The target is a putative lysozyme.

Target sequence: MMNERNGRHISLIDHVHQSIRNILFTRIGTRVEREEYGSLLPELLDMPLNDITLLRCNAAVVLAIARWEPRYQIEHAQTQVVPQNGSLAVQIQLSGSLNGNLQNYIIEA

Starting binder: GHKHSRERKVLIIEIDANTPREMTRRANEFVDRVERIYEEAKKKYKNVRMESEARFNKKKNKFRFTAYIIGEDDEGGEEAKAEAAEEAEAHQ

Backbone model:
């Protein structure tokens, strides 16, 4: 089963991971031919990251993925602020399924 | 002592997945309500924290947003009842 193409083959899991990142970090209205594509997450991440903002992030994340990445059957999202290198980073934990199998993602902003 | 008190509130909204604008409006209204309840809890309890989560039910095409607000006067070493905390069942 070994050949050159194994090193170039991007798995469905990785394709979906990339797609989710593109959706979450694209501001709605930045694509001319797909004005609704993206999420409200970039705007929310510019705000103070308190518990209320994180609730809004959870909503934005679930809404955007459910709409724009149908291959991933998202079921749950939770956004957290975590310490990273002396500052704060945002971590988004996703639960759901891909092709009927459990698939979780951790998305870092 | 019987001044140990603890309150756990669970607030839930289910929103139809229509347009991003309408869903955002409904989610913001929910968040405003959660914030008011959080601020009221801070007037009653010394320690107030909140957690939240979001779920999507594809079969019903509905989003469910849950906020958990917990207020305590001390470390909660007493069997004080959760008074206003309700786990509202998702209404089908």
């Amino acid at each position: 089963m070994m050949n050159e193409r194994n090193g170039r083959h991007i798995s469905l899991i990785d394709h979906v991971h990339q797609s989710i990142r593109n959706i979450l970090f694209t501001r709605i209205g930045t694509r001319v031919e797909r004005e609704e594509y993206g999420s409200l997450l970039p705007e929310l991440l510019d705000m103070p990251l308190n518990d209320i903002t994180l609730l809004r992030c959870n909503a934005a994340v679930v809404l955007a993925i459910a709409r724009w990445e149908p291959r991933y059957q998202i079921e749950h999202a939770q956004t957290q602020v975590v310490p990273q290198n002396g500052s704060l980073a945002v971590q988004i934990q996703l639960s759901g399924s891909l092709n009927g199998n459990l698939q979780n993602y951790i998305i870092e902003a | 002592g019987h001044k140990h008190s603890r309150e756990r509130k669970v607030l839930i909204i289910e929103i139809d997945a229509n347009t991003p604008r309408e869903m955002t409006r409904r989610a913001n209204e929910f968040v405003d309500r959660v914030e008011r309840i959080y601020e009221e809890a801070k007037k009653k309890y010394k320690n107030v924290r909140m957690e939240s989560e979001a779920r999507f039910n594809k079969k019903k095409n509905k989003f469910r947003f849950t906020a958990y607000i917990i207020g305590e006067d001390d470390e909660g070493g007493e069997e004080a009842k959760a008074e206003a905390a309700e786990e509202a069942e998702a209404h089908q």

Every complex described here is a computed model, and every binding outcome is a prediction drawn from such models rather than a measurement.

## Variant 1

Problem: How does the starting binder respond to M50D and F56Y?

Solution: The pair is computed to be strongly unfavorable. Binder Met50 originally rests against target Asp51 and Ile52, and binder Phe56 against target Ala66 and Ile74. An aspartate might repel the target's Asp51, but the variant cannot be placed reliably, so the cause is uncertain. The starting binder remains the current lead.

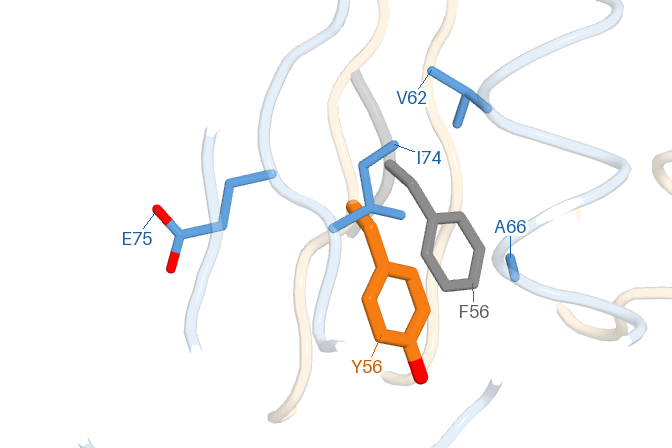
F56Y is shown near target Ala66, Ile74 and Glu75, with the old side chain gray, the new one orange and target residues blue. In every panel, a dashed line is a polar contact in that particular model; some don't hold up in repeat predictions, and the text doesn't count them.

## Variant 2

Problem: What follows from E53P in the binder's second strand and F65Y in its third?

Solution: The result is computed to be unfavorable. Binder Glu53 hydrogen-bonds to target His76, which proline only grazes, and the backbone bond from binder Phe56 to target Glu75 disappears. Proline lacks a backbone NH and may distort the strand pairing. Binder Tyr65 keeps the contact with target Ala59.

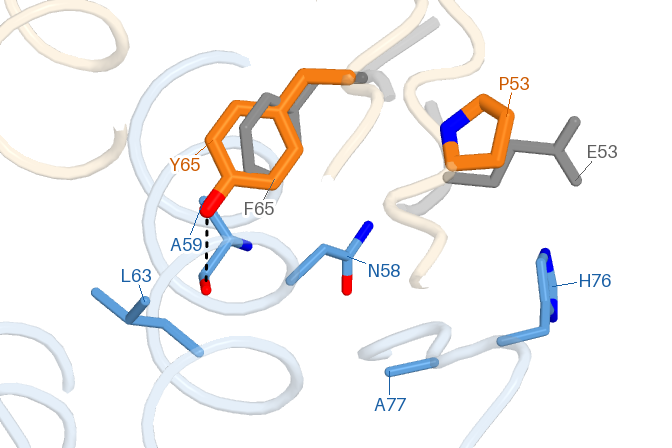
E53P and F65Y appear with target Ala59, His76 and Ala77.

## Variant 3

Problem: What do P20D and F30H do in the binder's first helix?

Solution: They are computed to be neutral and are not kept. Binder Pro20 leans on target Arg67, while the aspartate hardly reaches it and forms no salt bridge despite its opposite charge. Neither side chain at binder position 30 makes a lasting target contact.

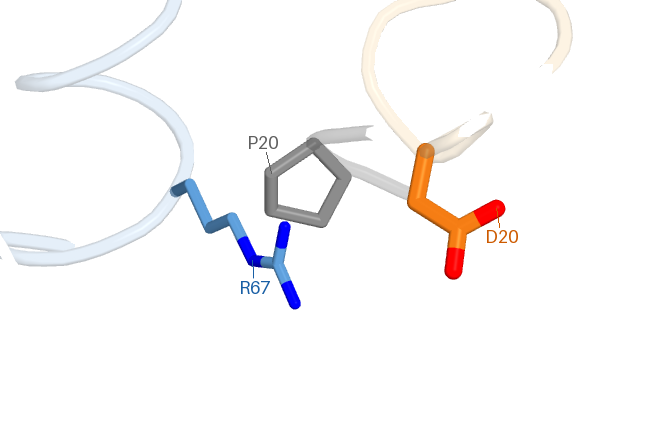
P20D is drawn beside target Arg67, with the old binder superimposed on the new pose.

## Variant 4

Problem: How does the binder fare with V34L and R55Y?

Solution: This variant is computed to be unfavorable. Binder position 34 still meets target Leu55, and binder position 55 still lies against target His76. With the same partners before and after, the contacts do not explain the decline.

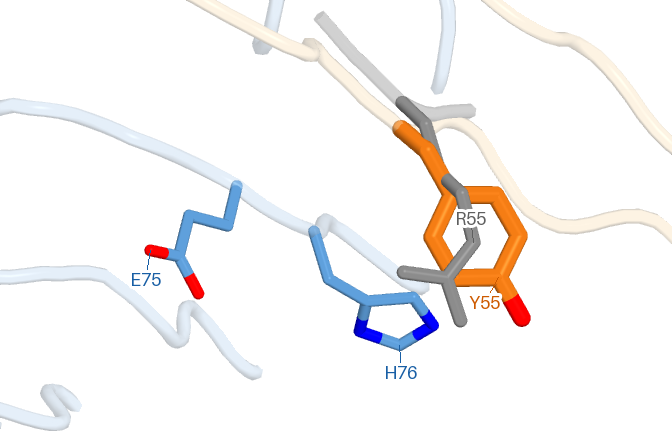
R55Y is shown with target Glu75 and His76.

## Variant 5

Problem: What happens when the second strand takes M50N and E53H?

Solution: These mutations are computed to be unfavorable. Binder Asn50 hydrogen-bonds to target Asp51 but gives up methionine's contact with target Ile52. Binder His53 preserves the bond to target His76, while binder Phe56 leaves target Ile74. The new polar bonds may not repay the lost nonpolar packing.

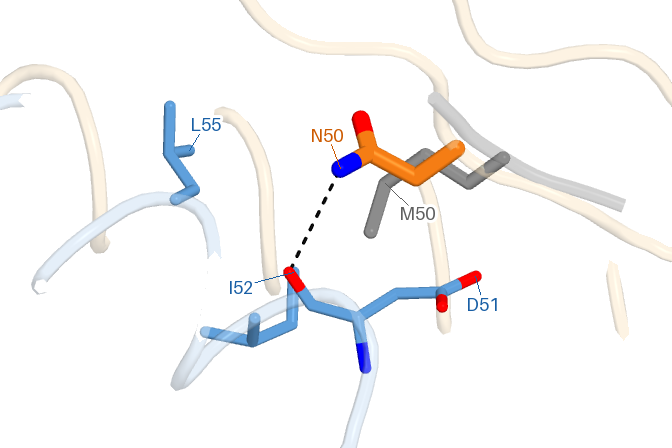
M50N sits among target Asp51, Ile52 and Leu55.

## Variant 6

Problem: What is the effect of P20A with F63W?

Solution: The effect is computed to be neutral, so the current lead stands. Binder Ala20 still touches target Arg67. Binder Phe63 covers target Val62, Leu63 and Ala66, whereas tryptophan covers target Val62 and Ile74. This nonpolar patch seems to tolerate a larger ring, although gains and losses elsewhere may also cancel.

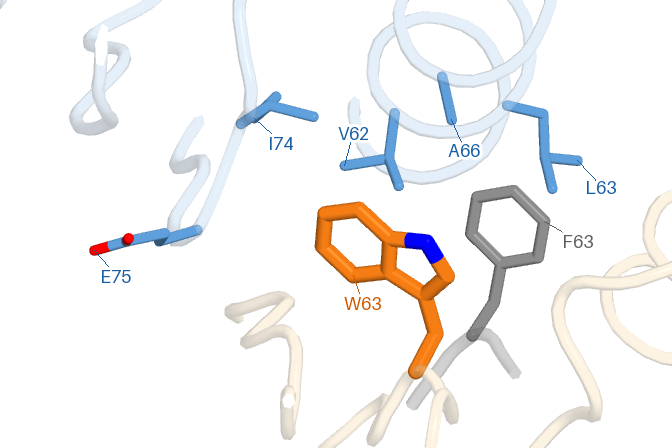
F63W is shown with target Val62, Leu63, Ala66 and Ile74.

## Variant 7

Problem: How do two amides, E53N and F63Q, perform?

Solution: Together they are computed to be unfavorable. Binder Asn53 loses the hydrogen bond to target His76, and binder Gln63 retains only target Val62 from the patch the ring covered. The binder also shifts on the target. A shorter reach at one site and less hydrophobic surface at the other could both contribute.

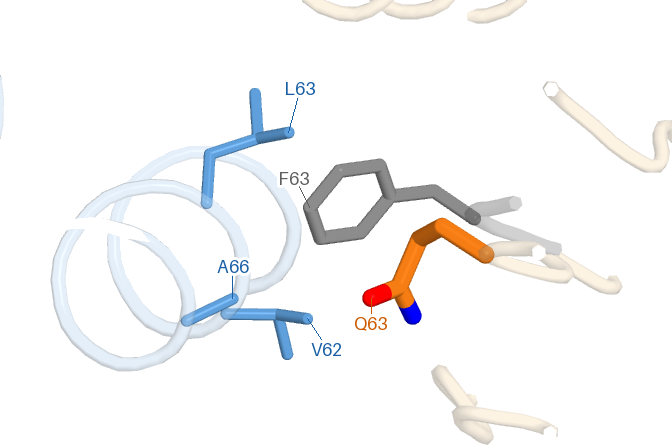
F63Q appears beside target Val62, Leu63 and Ala66.

## Variant 8

Problem: What comes of combining M23W and A54R?

Solution: The combination is computed to be strongly unfavorable. In the current lead, binder Met23 touches target Leu63, and binder Ala54 fits against target Asn58 and Val62 while pairing its backbone with target Ala77. Larger side chains may crowd these sites, but no dependable model of the complex emerges to show it.

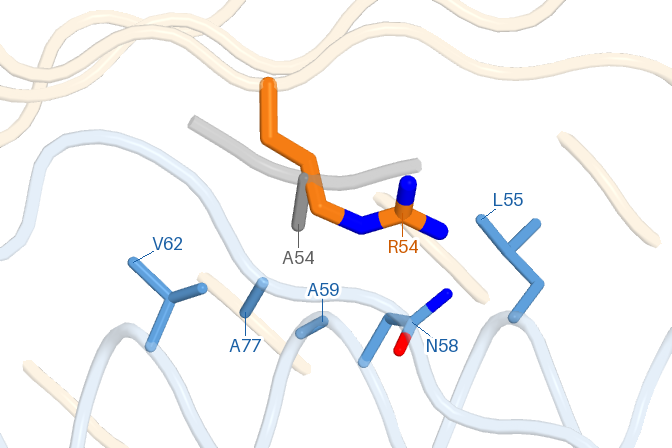
A54R is drawn with target Asn58, Val62 and Ala77.

## Variant 9

Problem: Where do N28Q and F63S leave the binder?

Solution: The change is computed to be unfavorable. Binder Ser63 only brushes target Val62 and Leu63, and binder Gln28 loses an already faint contact with target Arg56. Uncovering the nonpolar patch is the likelier cause, in line with F63Q, though neither mutation is tested alone.

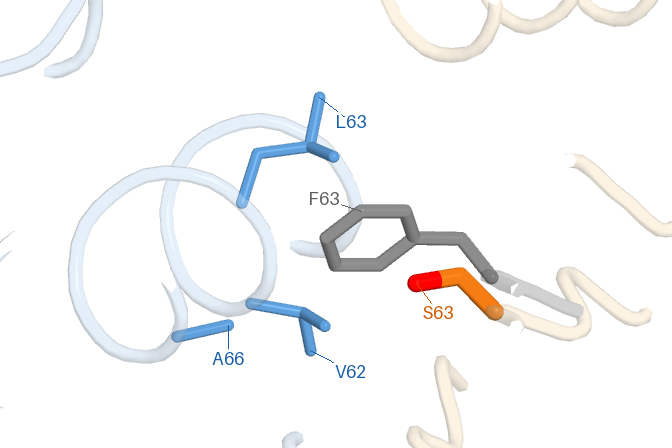
F63S is shown against target Val62, Leu63 and Ala66.

## Variant 10

Problem: What do S52L and A54F bring to the second strand?

Solution: They are computed to be unfavorable. Binder Leu52 touches target Leu55 and Asn58 but loses serine's hydrogen bonds to the latter. Binder Phe54 reaches target Val62 and Ile74, yet its backbone bond to target Ala77 is gone, and binder Phe63 leaves its patch. The added bulk appears to displace existing contacts.

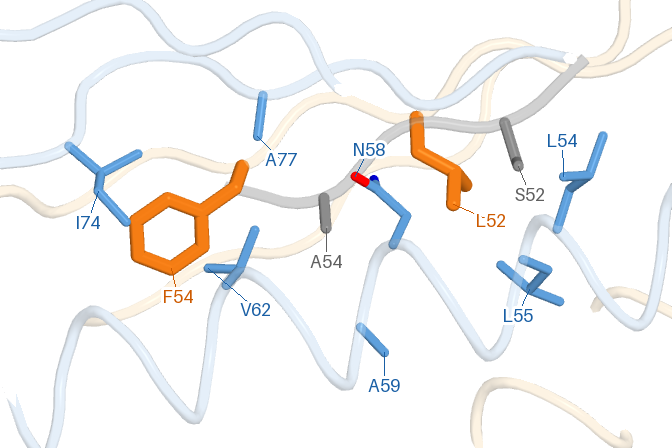
A54F and S52L appear with target Leu55, Asn58, Val62, Ile74 and Ala77.

## Variant 11

Problem: How does the first helix take F30Q and E35D?

Solution: This pair is computed to be strongly unfavorable, and its placement on the target is unreliable. Binder Glu35 lies against target Ile52, which a shorter aspartate may miss. Binder Phe30 has no stable target contact and might support the fold, although the variant carrying F30H is neutral. The cause remains open.

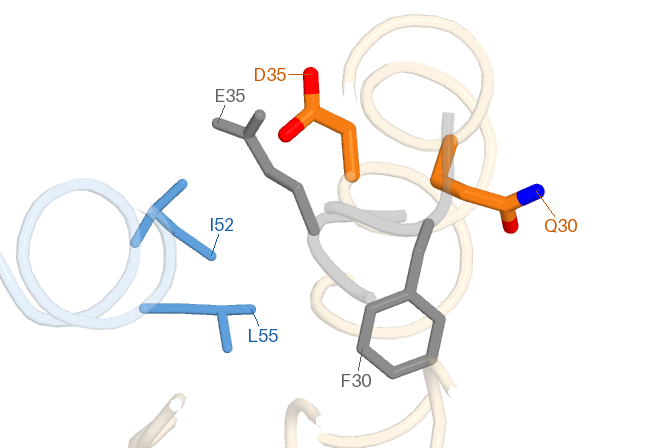
E35D and F30Q are shown near target Ile52 and Leu55, with the variant superimposed on the earlier design's pose.

## Variant 12

Problem: What results from A27V and S52H?

Solution: The variant is computed to be strongly favorable and becomes the current lead. Binder Val27 reaches target Leu63, which alanine did not, and binder Thr24 joins it. Binder His52 trades serine's hydrogen bonds with target Asn58 for bonds to target Gln78 and the backbone of target Thr79, while nestling against target Leu54, Leu55 and Asn58. A ring that both packs and hydrogen-bonds plausibly suits this junction of helix and strand, but the two mutations share the credit.

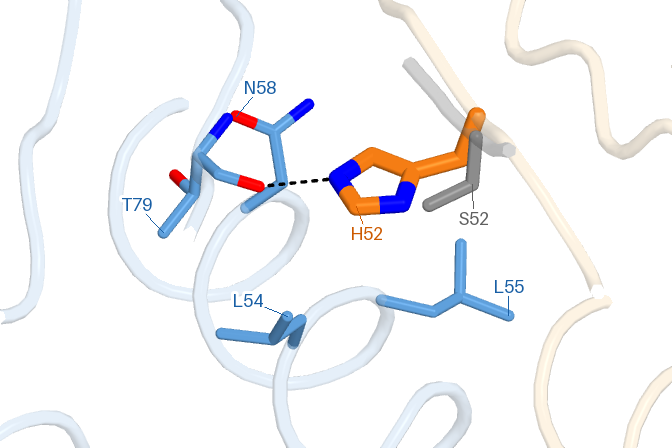
S52H is drawn among target Leu54, Leu55, Asn58 and Thr79.

## Variant 13

Problem: How does the current lead respond to V34I and Y38R?

Solution: The mutations are computed to be strongly unfavorable. Binder position 34 switches from target Leu55 to Ile52. Binder Arg38 forms a salt bridge with target Asp51, replacing tyrosine's hydrogen bond there and its packing against target Asp51 and Ile52. Binder Thr24 and Val27 both leave target Leu63, suggesting that the helix sits differently, at a cost the salt bridge cannot cover.

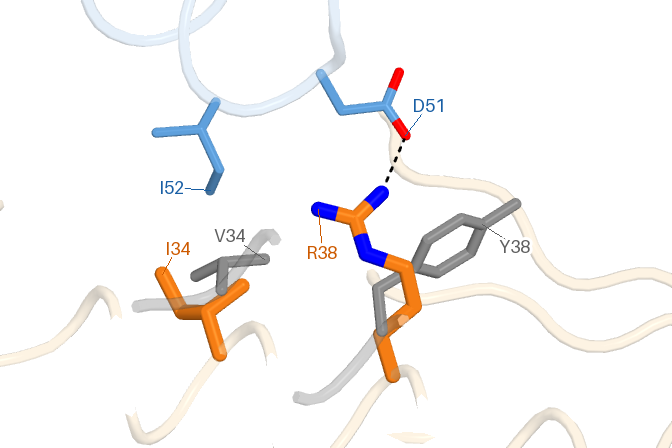
Y38R and V34I appear by target Asp51 and Ile52, with the old binder overlaid on the new pose.

## Variant 14

Problem: What happens when F56Y and F65Y each add a hydroxyl?

Solution: The outcome is computed to be strongly unfavorable. Binder Tyr56 keeps its backbone pairing, but its ring moves from target Gln73 and Glu75 to Ile74. Binder Tyr65 leaves target Val62 and hydrogen-bonds to the backbone of target Ala59. Accommodating the hydroxyls may unsettle the binder's helix, where Thr24 and Val27 lose target Leu63 and binder Glu35 loses its salt bridge to target Arg56.

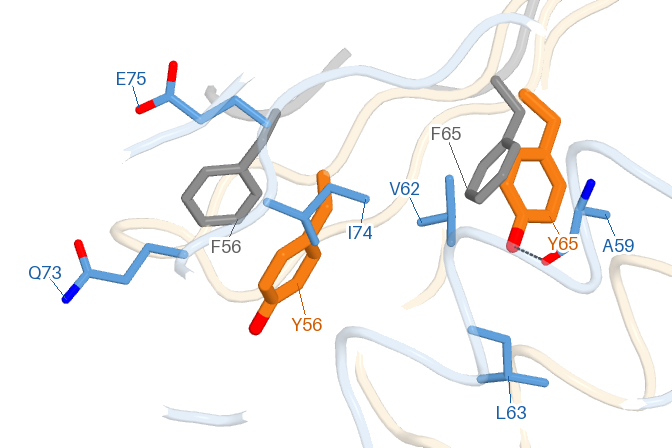
F56Y and F65Y are shown with target Ala59, Val62, Gln73, Ile74 and Glu75.

## Variant 15

Problem: What is the effect of R21N with H52L?

Solution: It is computed to be strongly unfavorable. Binder Leu52 holds only target Leu55, losing the bonds to target Gln78 and Thr79. Binder Asn21 sheds arginine's salt bridge to target Glu36 along with its close approach to the like-charged target Arg67. Both variants with leucine at binder position 52 decline, which suggests that hydrogen bonding matters there.

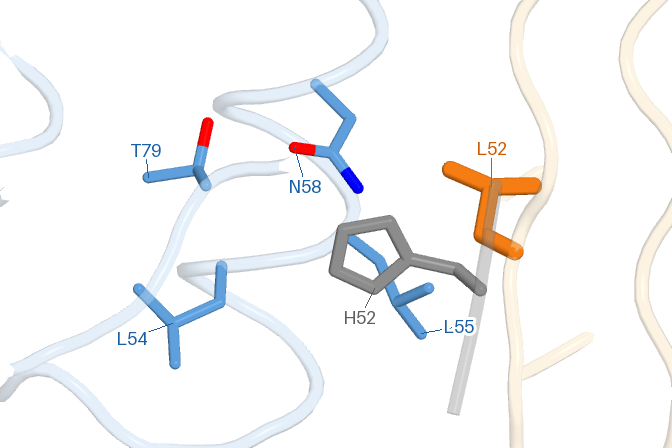
H52L is drawn with target Leu54, Leu55, Asn58 and Thr79.

## Variant 16

Problem: How does the binder fare with R21D and F63Y?

Solution: The pair is computed to be favorable and is carried into the current lead. Binder Asp21 gives up the salt bridge to target Glu36 but forms one with target Arg67, turning a likely repulsion into attraction. Binder Tyr63 stays on target Val62, exchanges target Ile74 for Ala66 and hydrogen-bonds to target Gln73. Either change, or both, could account for the gain.

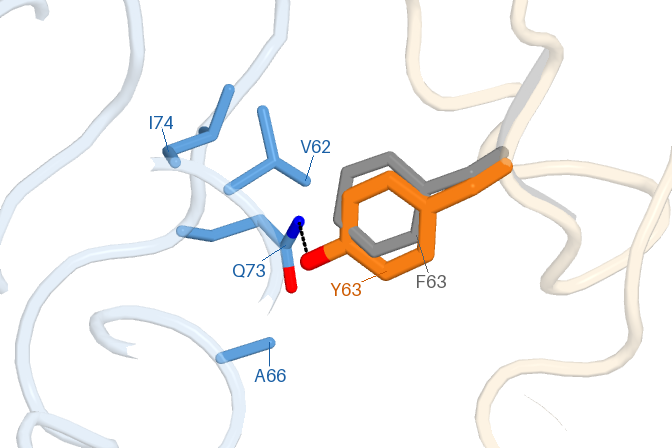
F63Y appears with target Val62, Ala66, Gln73 and Ile74.

## Variant 17

Problem: What do M50L and E53D do to the second strand?

Solution: They are computed to be neutral and are not adopted. Binder Leu50 loses target Ile52 but keeps target Asp51 and Leu55, and binder Asp53 still hydrogen-bonds to target His76 with less packing. Preserving the nonpolar and acidic character of these positions seems to be enough.

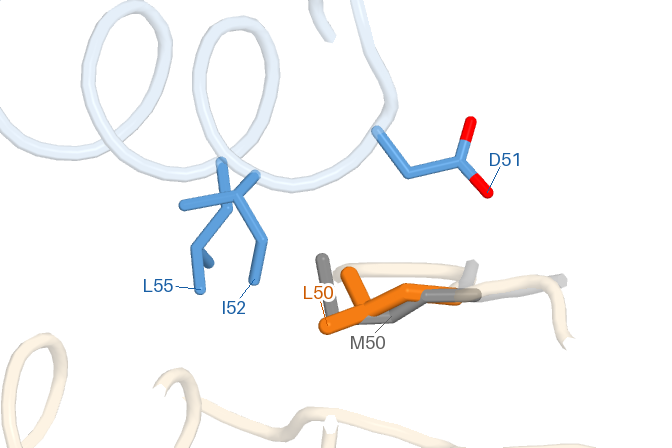
M50L is shown beside target Asp51, Ile52 and Leu55.

## Variant 18

Problem: What follows from Y38E and E53M?

Solution: This variant is computed to be strongly unfavorable. Binder Glu38 abandons tyrosine's contact with target Ile52 and brings a negative charge close to target Asp51. Binder Met53 touches target His76 without the hydrogen bond. Repulsion may help dislodge the helix, since binder Thr24 and Val27 lose target Leu63 and binder Val31 loses target Leu55.

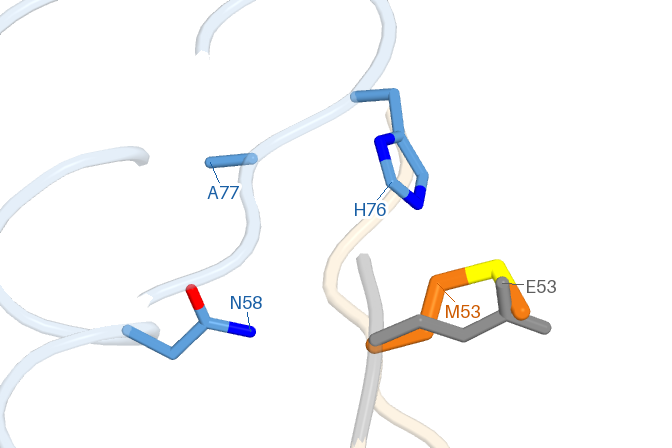
E53M is drawn near target Asn58, His76 and Ala77.

## Variant 19

Problem: How do F30W and R55V perform together?

Solution: They are computed to be unfavorable. Binder Trp30 gains a contact with target Leu55 that phenylalanine lacked, but binder Val55 only skims target His76, where arginine rested. Binder Thr24 and Val27 again part from target Leu63, and these losses probably outweigh the gain.

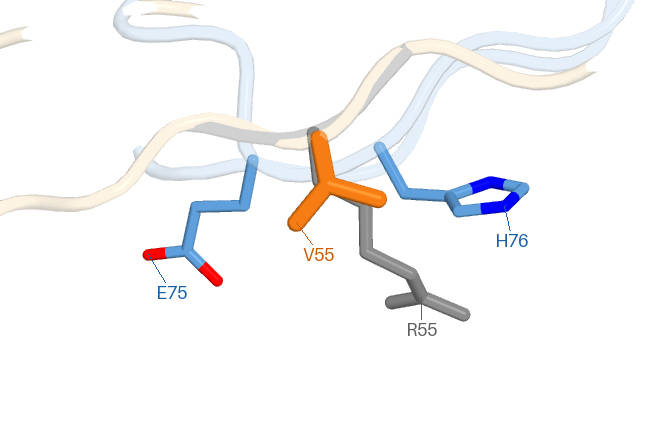
R55V appears beside target Glu75 and His76.

## What this target wants

The best design is variant 16, which carries R21D, A27V, S52H and F63Y. It is computed to be strongly favorable relative to the start, with a confidently modelled interface.

Final binder: GHKHSRERKVLIIEIDANTPDEMTRRVNEFVDRVERIYEEAKKKYKNVRMEHEARFNKKKNKYRFTAYIIGEDDEGGEEAKAEAAEEAEAHQ

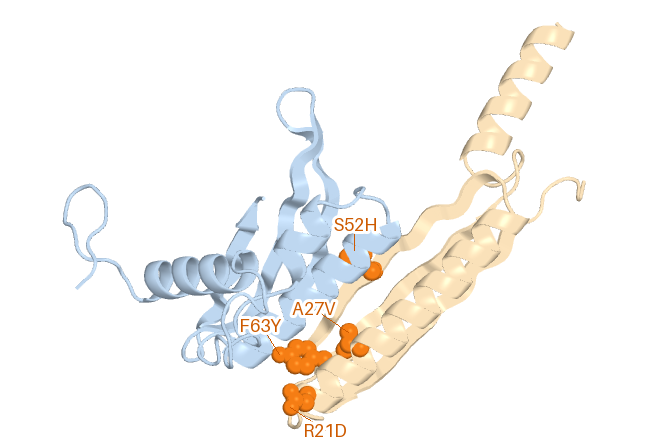
The whole final complex shows the target in pale blue and the binder in pale orange, with side chains that differ from the start as orange spheres.

The predictions favor a binder helix that lays nonpolar surface along the target, with binder Met23, Thr24 and Val27 on target Leu63, binder Val31 and Val34 on target Leu55, and binder Tyr38 on target Ile52. Acidic residues complement the nearby arginines: binder Asp21 pairs with target Arg67, and binder Asp32 and Glu35 with target Arg56.

In the strands, the models favor backbone pairing of binder Ala54 and Phe56 with target Ala77 and Glu75. Around that pairing, the binder does best with methionine or leucine at 50, histidine at 52, an acid at 53 facing target His76, and arginine retained at 55. The patch around target Val62 appears to want an aromatic ring at binder position 63, with phenylalanine alongside at 65.

Because the mutations come in pairs, these preferences are inferences. The predictions argue against proline in the pairing strand, bulk at binder position 54, leucine at 52, tyrosine at 56 or 65, and nonaromatic polar residues at 63. They also disfavor negative charge near target Asp51 and new contacts that come at the expense of the helix's hold on target Leu63.